# Tuning a minibinder against an Asgard GRAM domain protein

The target, a GRAM domain-containing protein from the Asgard group: MFKKKSKIILEKFPEEDIIKKQVGANCFGQESKGLRQIRGNGVLILTDEELFFEYWVPEREIHIPIKSINAIEKTKWHLKKTKGRPLLKVNYFNDEGEEDSIAWWVNDVQEWVNVLERKILSS

The starting minibinder, 86 residues long: NEDEELLEEVEKLIEELLKNYEEVTFAKFKKFLLKLKDYVPEKIIEEFIKEMFGPTPDDILYPVYEAREYQKILMKAILKYRRENQ

In silico complex, binder last:
């Protein structure tokens, strides 16, 4: 149902630039956009420059520059919602210079945390 | 036309099933979605559930406003299936 959308999203990045990816990451939303956000699936991609997410529906892109990230966490709840599993939470400064946070369900949260922490330390 | 009547009937069905809830468990929401099998093959509904929710435990709560948005996405998928298989 969403294989073609995922392929199109992945093709936005040269394969050699993709450090880690997950098709079917479930985004819980950005804290700055309020509590009535809808959890939505899409593609999560890490490059040297950014952590990128694009929803399958609606087709909305989220760009988080690596240099804007100030903390990586594991949490079970985000925006008063849960999947009963650890979530990858990223705390960052948004384009307006304000503190914000976002969380995803991903298959291997600890590996995402490890990779992201390494990128933050080297940036 | 026939697709418009289908959309209205499905929207009324899901609205009726959700009207007395503020939240539904994933198990209950799946059950509500599967009532659409009179309109599309059950396989299409099951693929939607798998792709949109992944490995979600049955007891996880979904607010009705969120459930309604997922229903709208499924409705678009149903219409696409019907056009491609006419």
């Amino acid at each position: 149902m969403f294989k073609k959308k995922s392929k199109i999203i992945l093709e936005k990045f040269p394969e050699e630039d993709i450090i880690k990816k997950q098709v079917g990451a479930n985004c819980f939303g950005q804290e700055s956009k309020g509590l009535r956000q809808i959890r939505g699936n899409g593609v999560l991609i890490l490059t040297d420059e950014e952590l990128f997410f694009e929803y399958w529906v609606p087709e909305r892109e989220i760009h988080i520059p690596i240099k804007s990230i100030n903390a990586i966490e594991k949490t079970k709840w985000h925006l008063k919602k849960t999947k009963g599993r650890p979530l990858l939470k990223v705390n960052y400064f948004n384009d307006e210079g304000e503190e914000d946070s976002i969380a995803w369900w991903v298959n291997d949260v600890q590996e995402w945390v490890n990779v992201l922490e390494r990128k933050i330390l080297s940036s | 036309n026939e697709d418009e009547e289908l959309l209205e009937e499905v929207e009324k069905l899901i609205e009726e099933l959700l009207k007395n809830y503020e939240e539904v468990t994933f198990a209950k929401f799946k059950k509500f979605l599967l009532k659409l099998k009179d309109y599309v093959p059950e396989k299409i509904i099951e693929e939607f559930i798998k792709e949109m929710f992944g490995p979600t435990p049955d007891d996880i709560l979904y607010p009705v406003y969120e459930a309604r948005e997922y229903q709208k996405i499924l409705m678009k998928a149903i219409l696409k299936y019907r056009r491609e298989n006419q």

The site was mostly loops, rich in positive charge. The binder's third helix lay against target M1 and F2, the following loop ran past target K83 and W105, and a strand and the fourth helix met target L35 to R39 and K81. Every structure and binding outcome here was computed, and none was measured.

## 1. E66Y and Y70W

Binder E66 formed salt bridges with target R39 and K81, while Y70 rested on target I38. Both hydrogen-bonded to R39's backbone. This mutant brought a large loss in predicted affinity, with no reliable pose. Losing the acid between two positive charges may have hurt, as may the bulkier tryptophan.

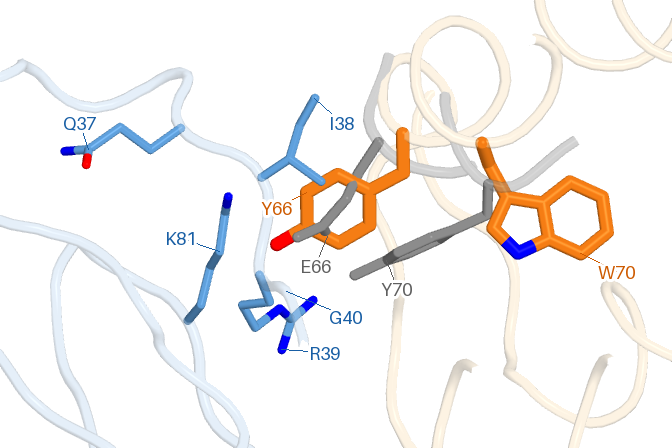
E66Y and Y70W overlaid on the earlier pose near target I38, R39 and K81, with old side chains gray, new ones orange and target residues blue. These views use one predicted model apiece and draw its polar contacts as dashes; a bond that most other predictions lack is treated as absent in the text.

## 2. Y65G

Binder Y65 leaned on target R36 and hydrogen-bonded to K81 and L35's backbone. The short version: likely much worse binding. No dependable pose emerged. Glycine removed the whole side chain and probably loosened the fourth helix too.

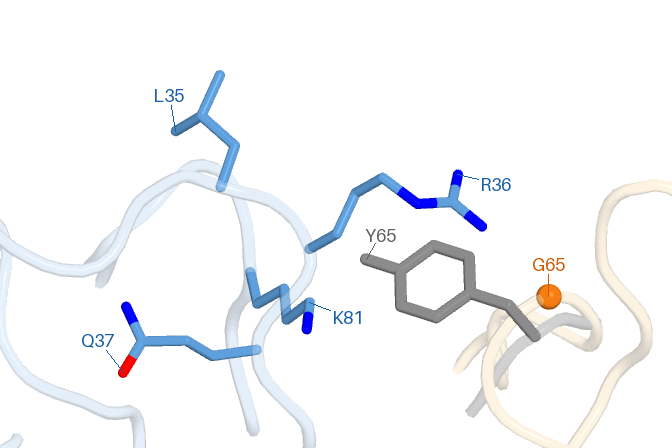
Y65G overlaid on the earlier pose, near target L35, R36 and K81.

## 3. L61V and Y62F

In the binder's strand, L61 made a backbone hydrogen bond to target R39, and Y62 lay against that arginine. Predicted binding moved downward. Both contacts survived, though binder E51 lost its bond to target F2's backbone. The local contacts offered no explanation.

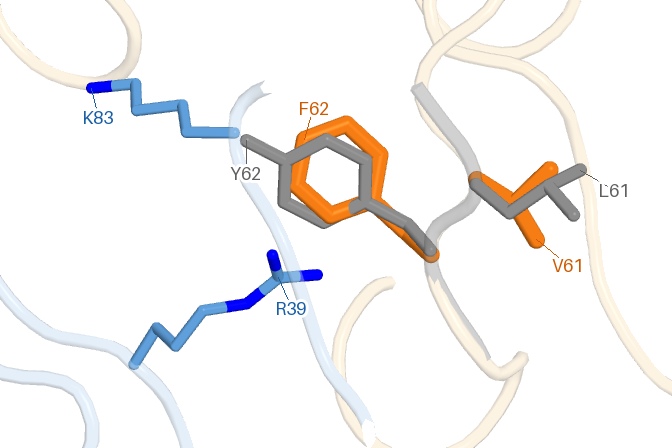
L61V and Y62F beside target R39 and K83.

## 4. I60Y

Binder loop residue I60 nestled against target T82 and K83. In modelled binding, the mutant badly underperformed the working design, and its placement was uncertain. The ring was probably too large for this spot.

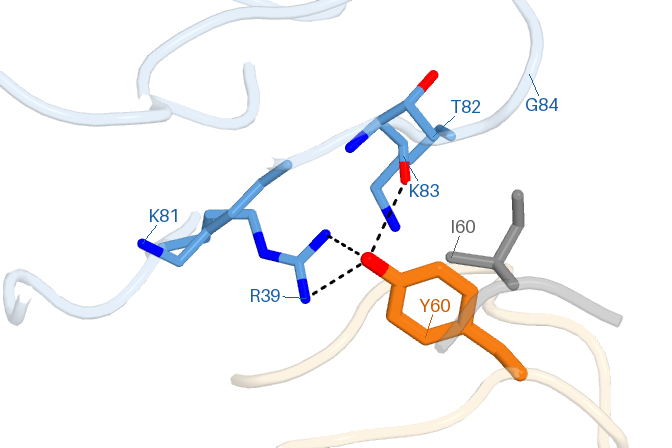
I60Y near target T82, K83 and G84.

## 5. T56V and A77L

Binder T56 touched and hydrogen-bonded to target K83, while A77, in the fourth helix, sat against target M1. The predicted complex was weaker. V56 still touched K83 but had no hydroxyl to bond with, L77 only grazed M1, and binder L61 lost its backbone bond to target R39. Either swap could have been responsible.

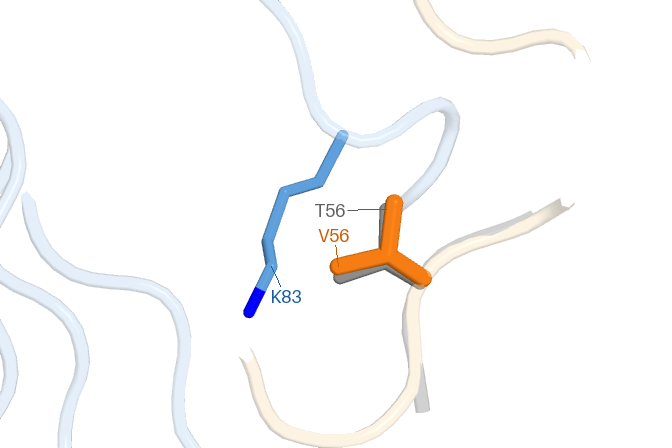
T56V beside target K83.

## 6. I60V and Y62F

Binder I60 contacted target T82 and K83, and Y62 contacted target R39. With these swaps, the prediction was looser binding. V60 reached only K83, F62 hardly met R39, and binder E66 lost its salt bridge to target K81. Trimming both side chains may have left this patch underfilled.

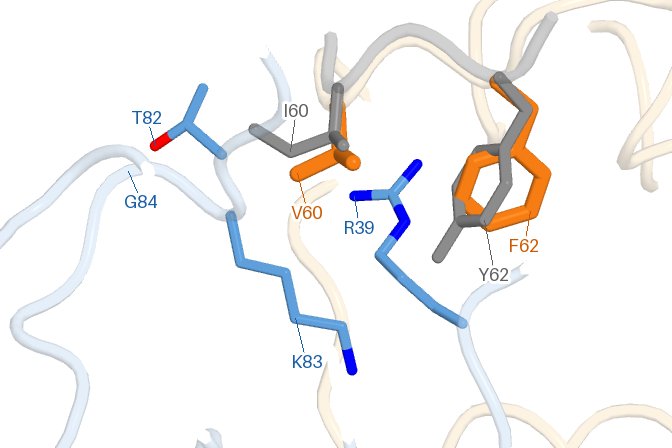
I60V and Y62F near target R39, T82 and K83.

## 7. K28E and Y81E

Neither binder K28, in the second helix, nor Y81, in the fourth, had a lasting target contact. The pair gave a gain in predicted affinity and became the working design. Neither glutamate made a steady contact either. A more negative binder may have suited the positive site at long range.

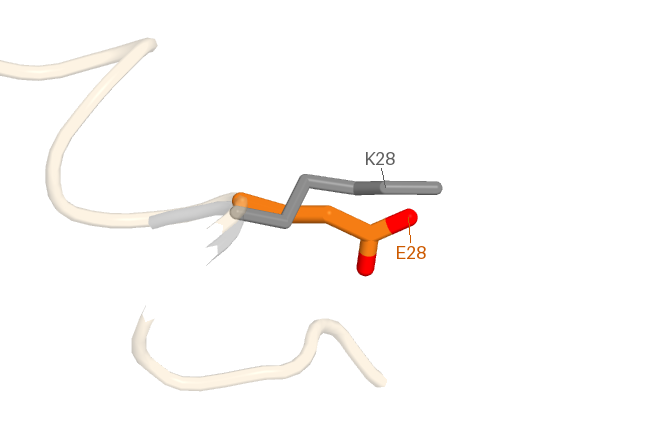
K28E, with no target residue close enough to draw.

## 8. E51Y

Binder E51, in the third helix, lay against target M1 and F2 and hydrogen-bonded to M1's backbone. The verdict: likely much worse binding. Y51 touched target F2, K3 and W56 and kept a backbone bond to N41, but lost M1. Binder F48 also lost target M1, M52 lost W56, and E66 lost its salt bridge to K81. The ring apparently could not replace an acid at the target's N-terminus.

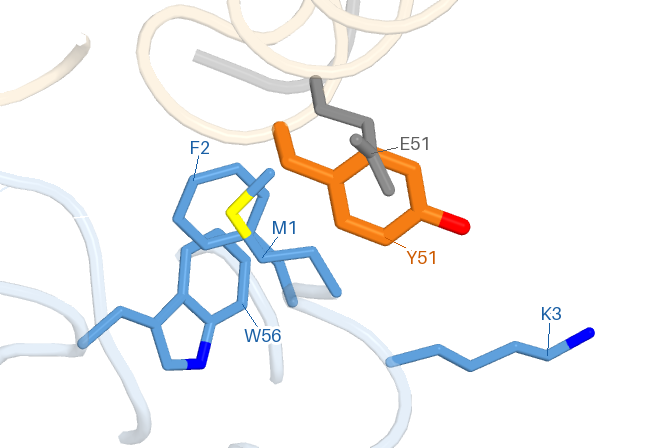
E51Y among target M1, F2, K3 and W56.

## 9. I60F and I73L

Binder I60 sat against target T82 and K83, and I73, in the fourth helix, against target V57. Modelled binding moved sharply downward, leaving no trustworthy pose. The result echoed I60Y, suggesting that rings fit poorly there, though I73L may have contributed.

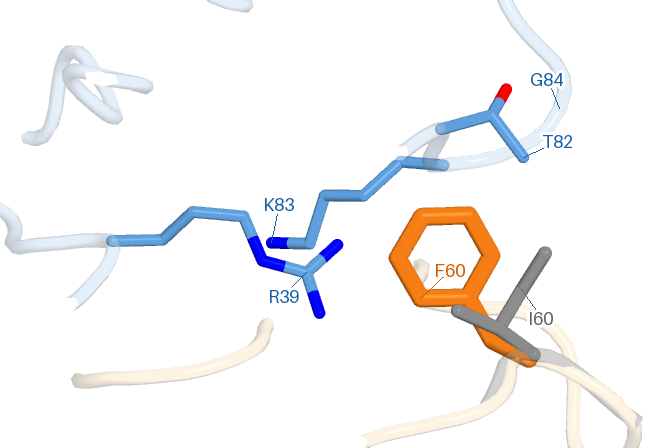
I60F overlaid on the earlier pose, near target T82 and K83.

## 10. L74I and K80E

In the binder's fourth helix, L74 brushed target M1 and K80 had no regular partner. Predicted binding fell far short of the working design. Yet I74 still brushed M1, E80 formed a salt bridge with target K5, and binder E47 gained contact with M1. Those contacts did not explain the drop, though isoleucine's branched side chain may have suited the helix less well.

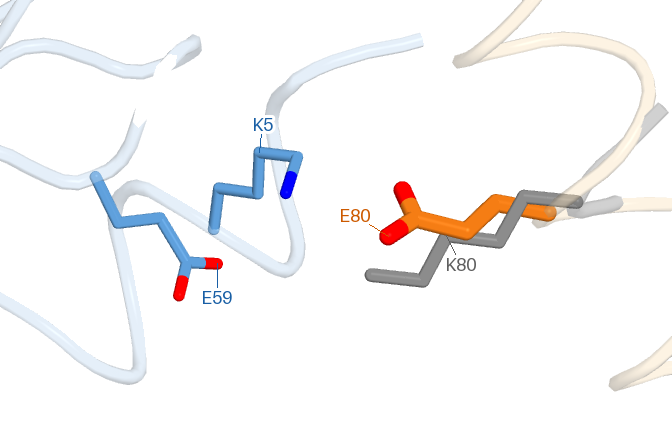
K80E near target K5 and E59.

## 11. I44M and P55E

Binder I44, in the third helix, only skimmed target M1, while loop residue P55 rested on target W105. The modelled complex was tighter, and both swaps joined the working design. M44 settled against M1, although binder A77 lost that contact, and E55 lightly touched target R85 and W105. Methionine's reach or the acid near R85 could have helped.

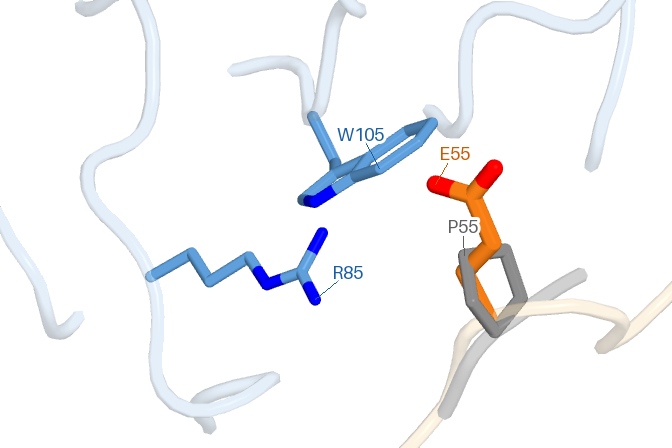
P55E near target R85 and W105.

## 12. Y65F

Binder Y65 now lay against target R36 and I38, still hydrogen-bonding to K81 and L35's backbone. With this swap, looser binding was expected. F65 kept the ring contacts but lost both bonds, and binder E66 no longer packed against target K81. Since only the hydroxyl was removed, its bonds probably mattered.

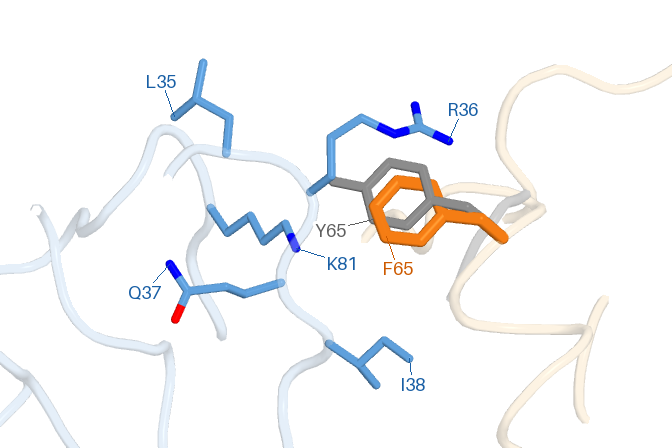
Y65F among target L35, R36, I38 and K81.

## 13. M44F and E81Y

Binder M44 pressed against target M1, which binder E81 just brushed. The mutant showed a large loss in predicted affinity. F44 still met M1, while Y81 held no steady contact. A rigid ring at 44 or the lost charge at 81 may have been costly, but the contacts could not settle it.

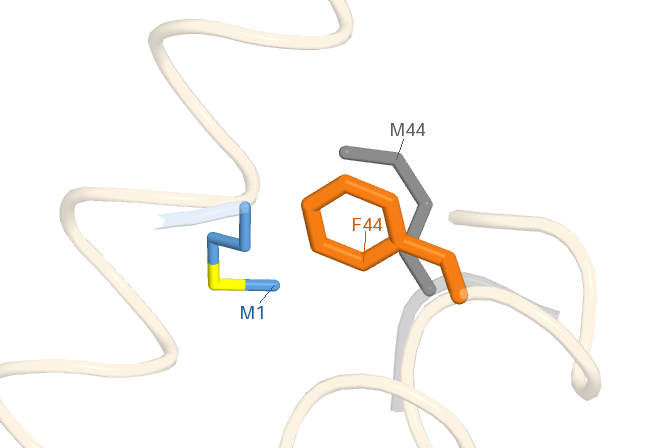
M44F beside target M1.

## 14. P57W and E66Y

Binder loop residue P57 grazed target K83, while E66 bridged target R39 and K81. In short: likely much worse binding, without a credible pose. E66Y had again accompanied a steep drop, which pointed to the lost salt bridges, although it was never tested alone.

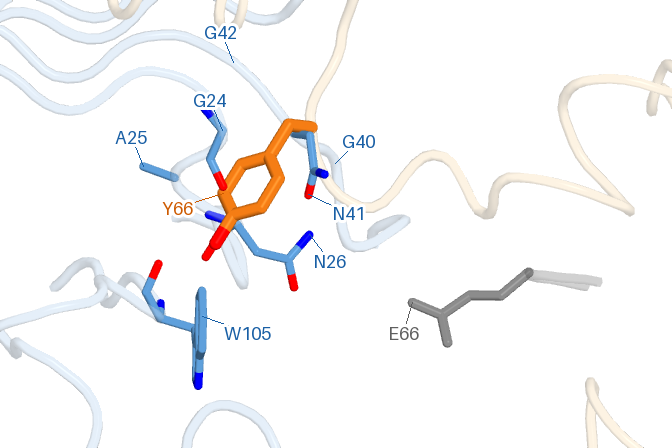
E66Y overlaid on the earlier pose, with target G24, N41 and W105 among the residues drawn.

## 15. M52I and E55W

Binder M52, in the third helix, touched target F2, N41 and W56, while E55 skimmed target R85 and W105. Computed binding moved downward. I52 kept only F2 and a backbone bond to N41, and W55 lay against R85 and W105. Binder F53 gained a backbone bond to target K83, but E66 stopped packing against K81. The added bulk perhaps failed to repay the loss of methionine's reach and the acid.

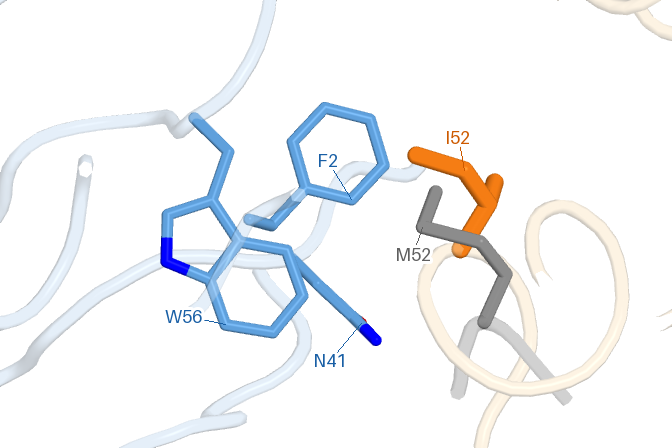
M52I near target F2, N41 and W56.

## 16. G54N

Binder loop residue G54 had no persistent target contact. The mutant outperformed the working design in predicted binding and replaced it. N54's side chain hydrogen-bonded to target N41 and G24's backbone, and its own backbone bonded to K83. Binder E55 gained a backbone bond to target R85 and firmer contact with W105, and E47 met M1, while T56 let go of K83. The new amide probably anchored the loop.

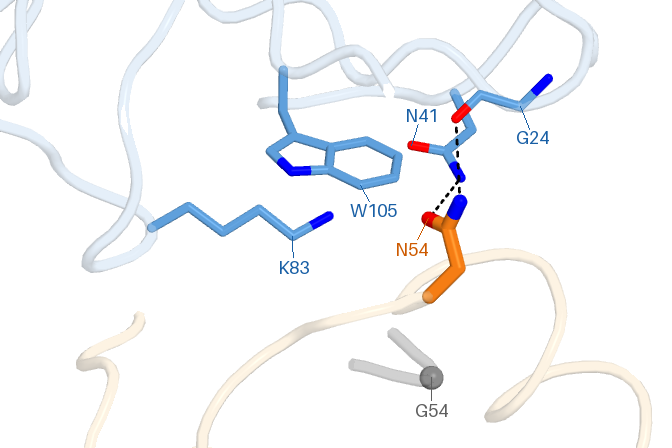
G54N among target G24, N41, K83 and W105.

## What this target wants

The best design carried K28E, I44M, G54N, P55E and Y81E. Its predicted binding was far better than the start's, and its interface was modelled with confidence.

Its sequence: NEDEELLEEVEKLIEELLKNYEEVTFAEFKKFLLKLKDYVPEKMIEEFIKEMFNETPDDILYPVYEAREYQKILMKAILKERRENQ

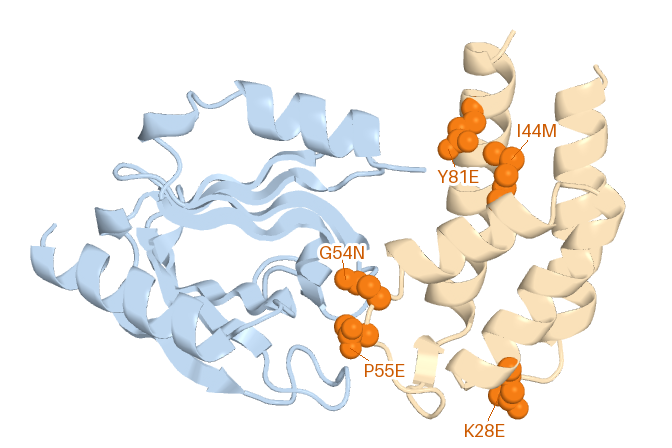
The final complex, with the target pale blue, the binder pale orange and side chains changed from the start as orange spheres.

The predictions favored three anchors. At the target's N-terminus, binder E51 bonded to the backbone, while nonpolar M44, F48 and M52 surrounded M1 and F2. In the binder's loop, N54 supplied an amide for target G24 and N41, E55 paired with R85, and a mid-sized, branched I60 fitted against T82 and K83. Around target L35 to R39 and K81, the models favored a tyrosine with its hydroxyl at binder position 65 and an acid at 66, with Y62 and Y70 alongside.

The predictions argued against rings at binder positions 51 and 60, probably at 66 too, and against trimming Y65. Extra negative charge was often favorable but no guarantee: the mutant carrying K80E gained a salt bridge and still fared far worse in predicted binding.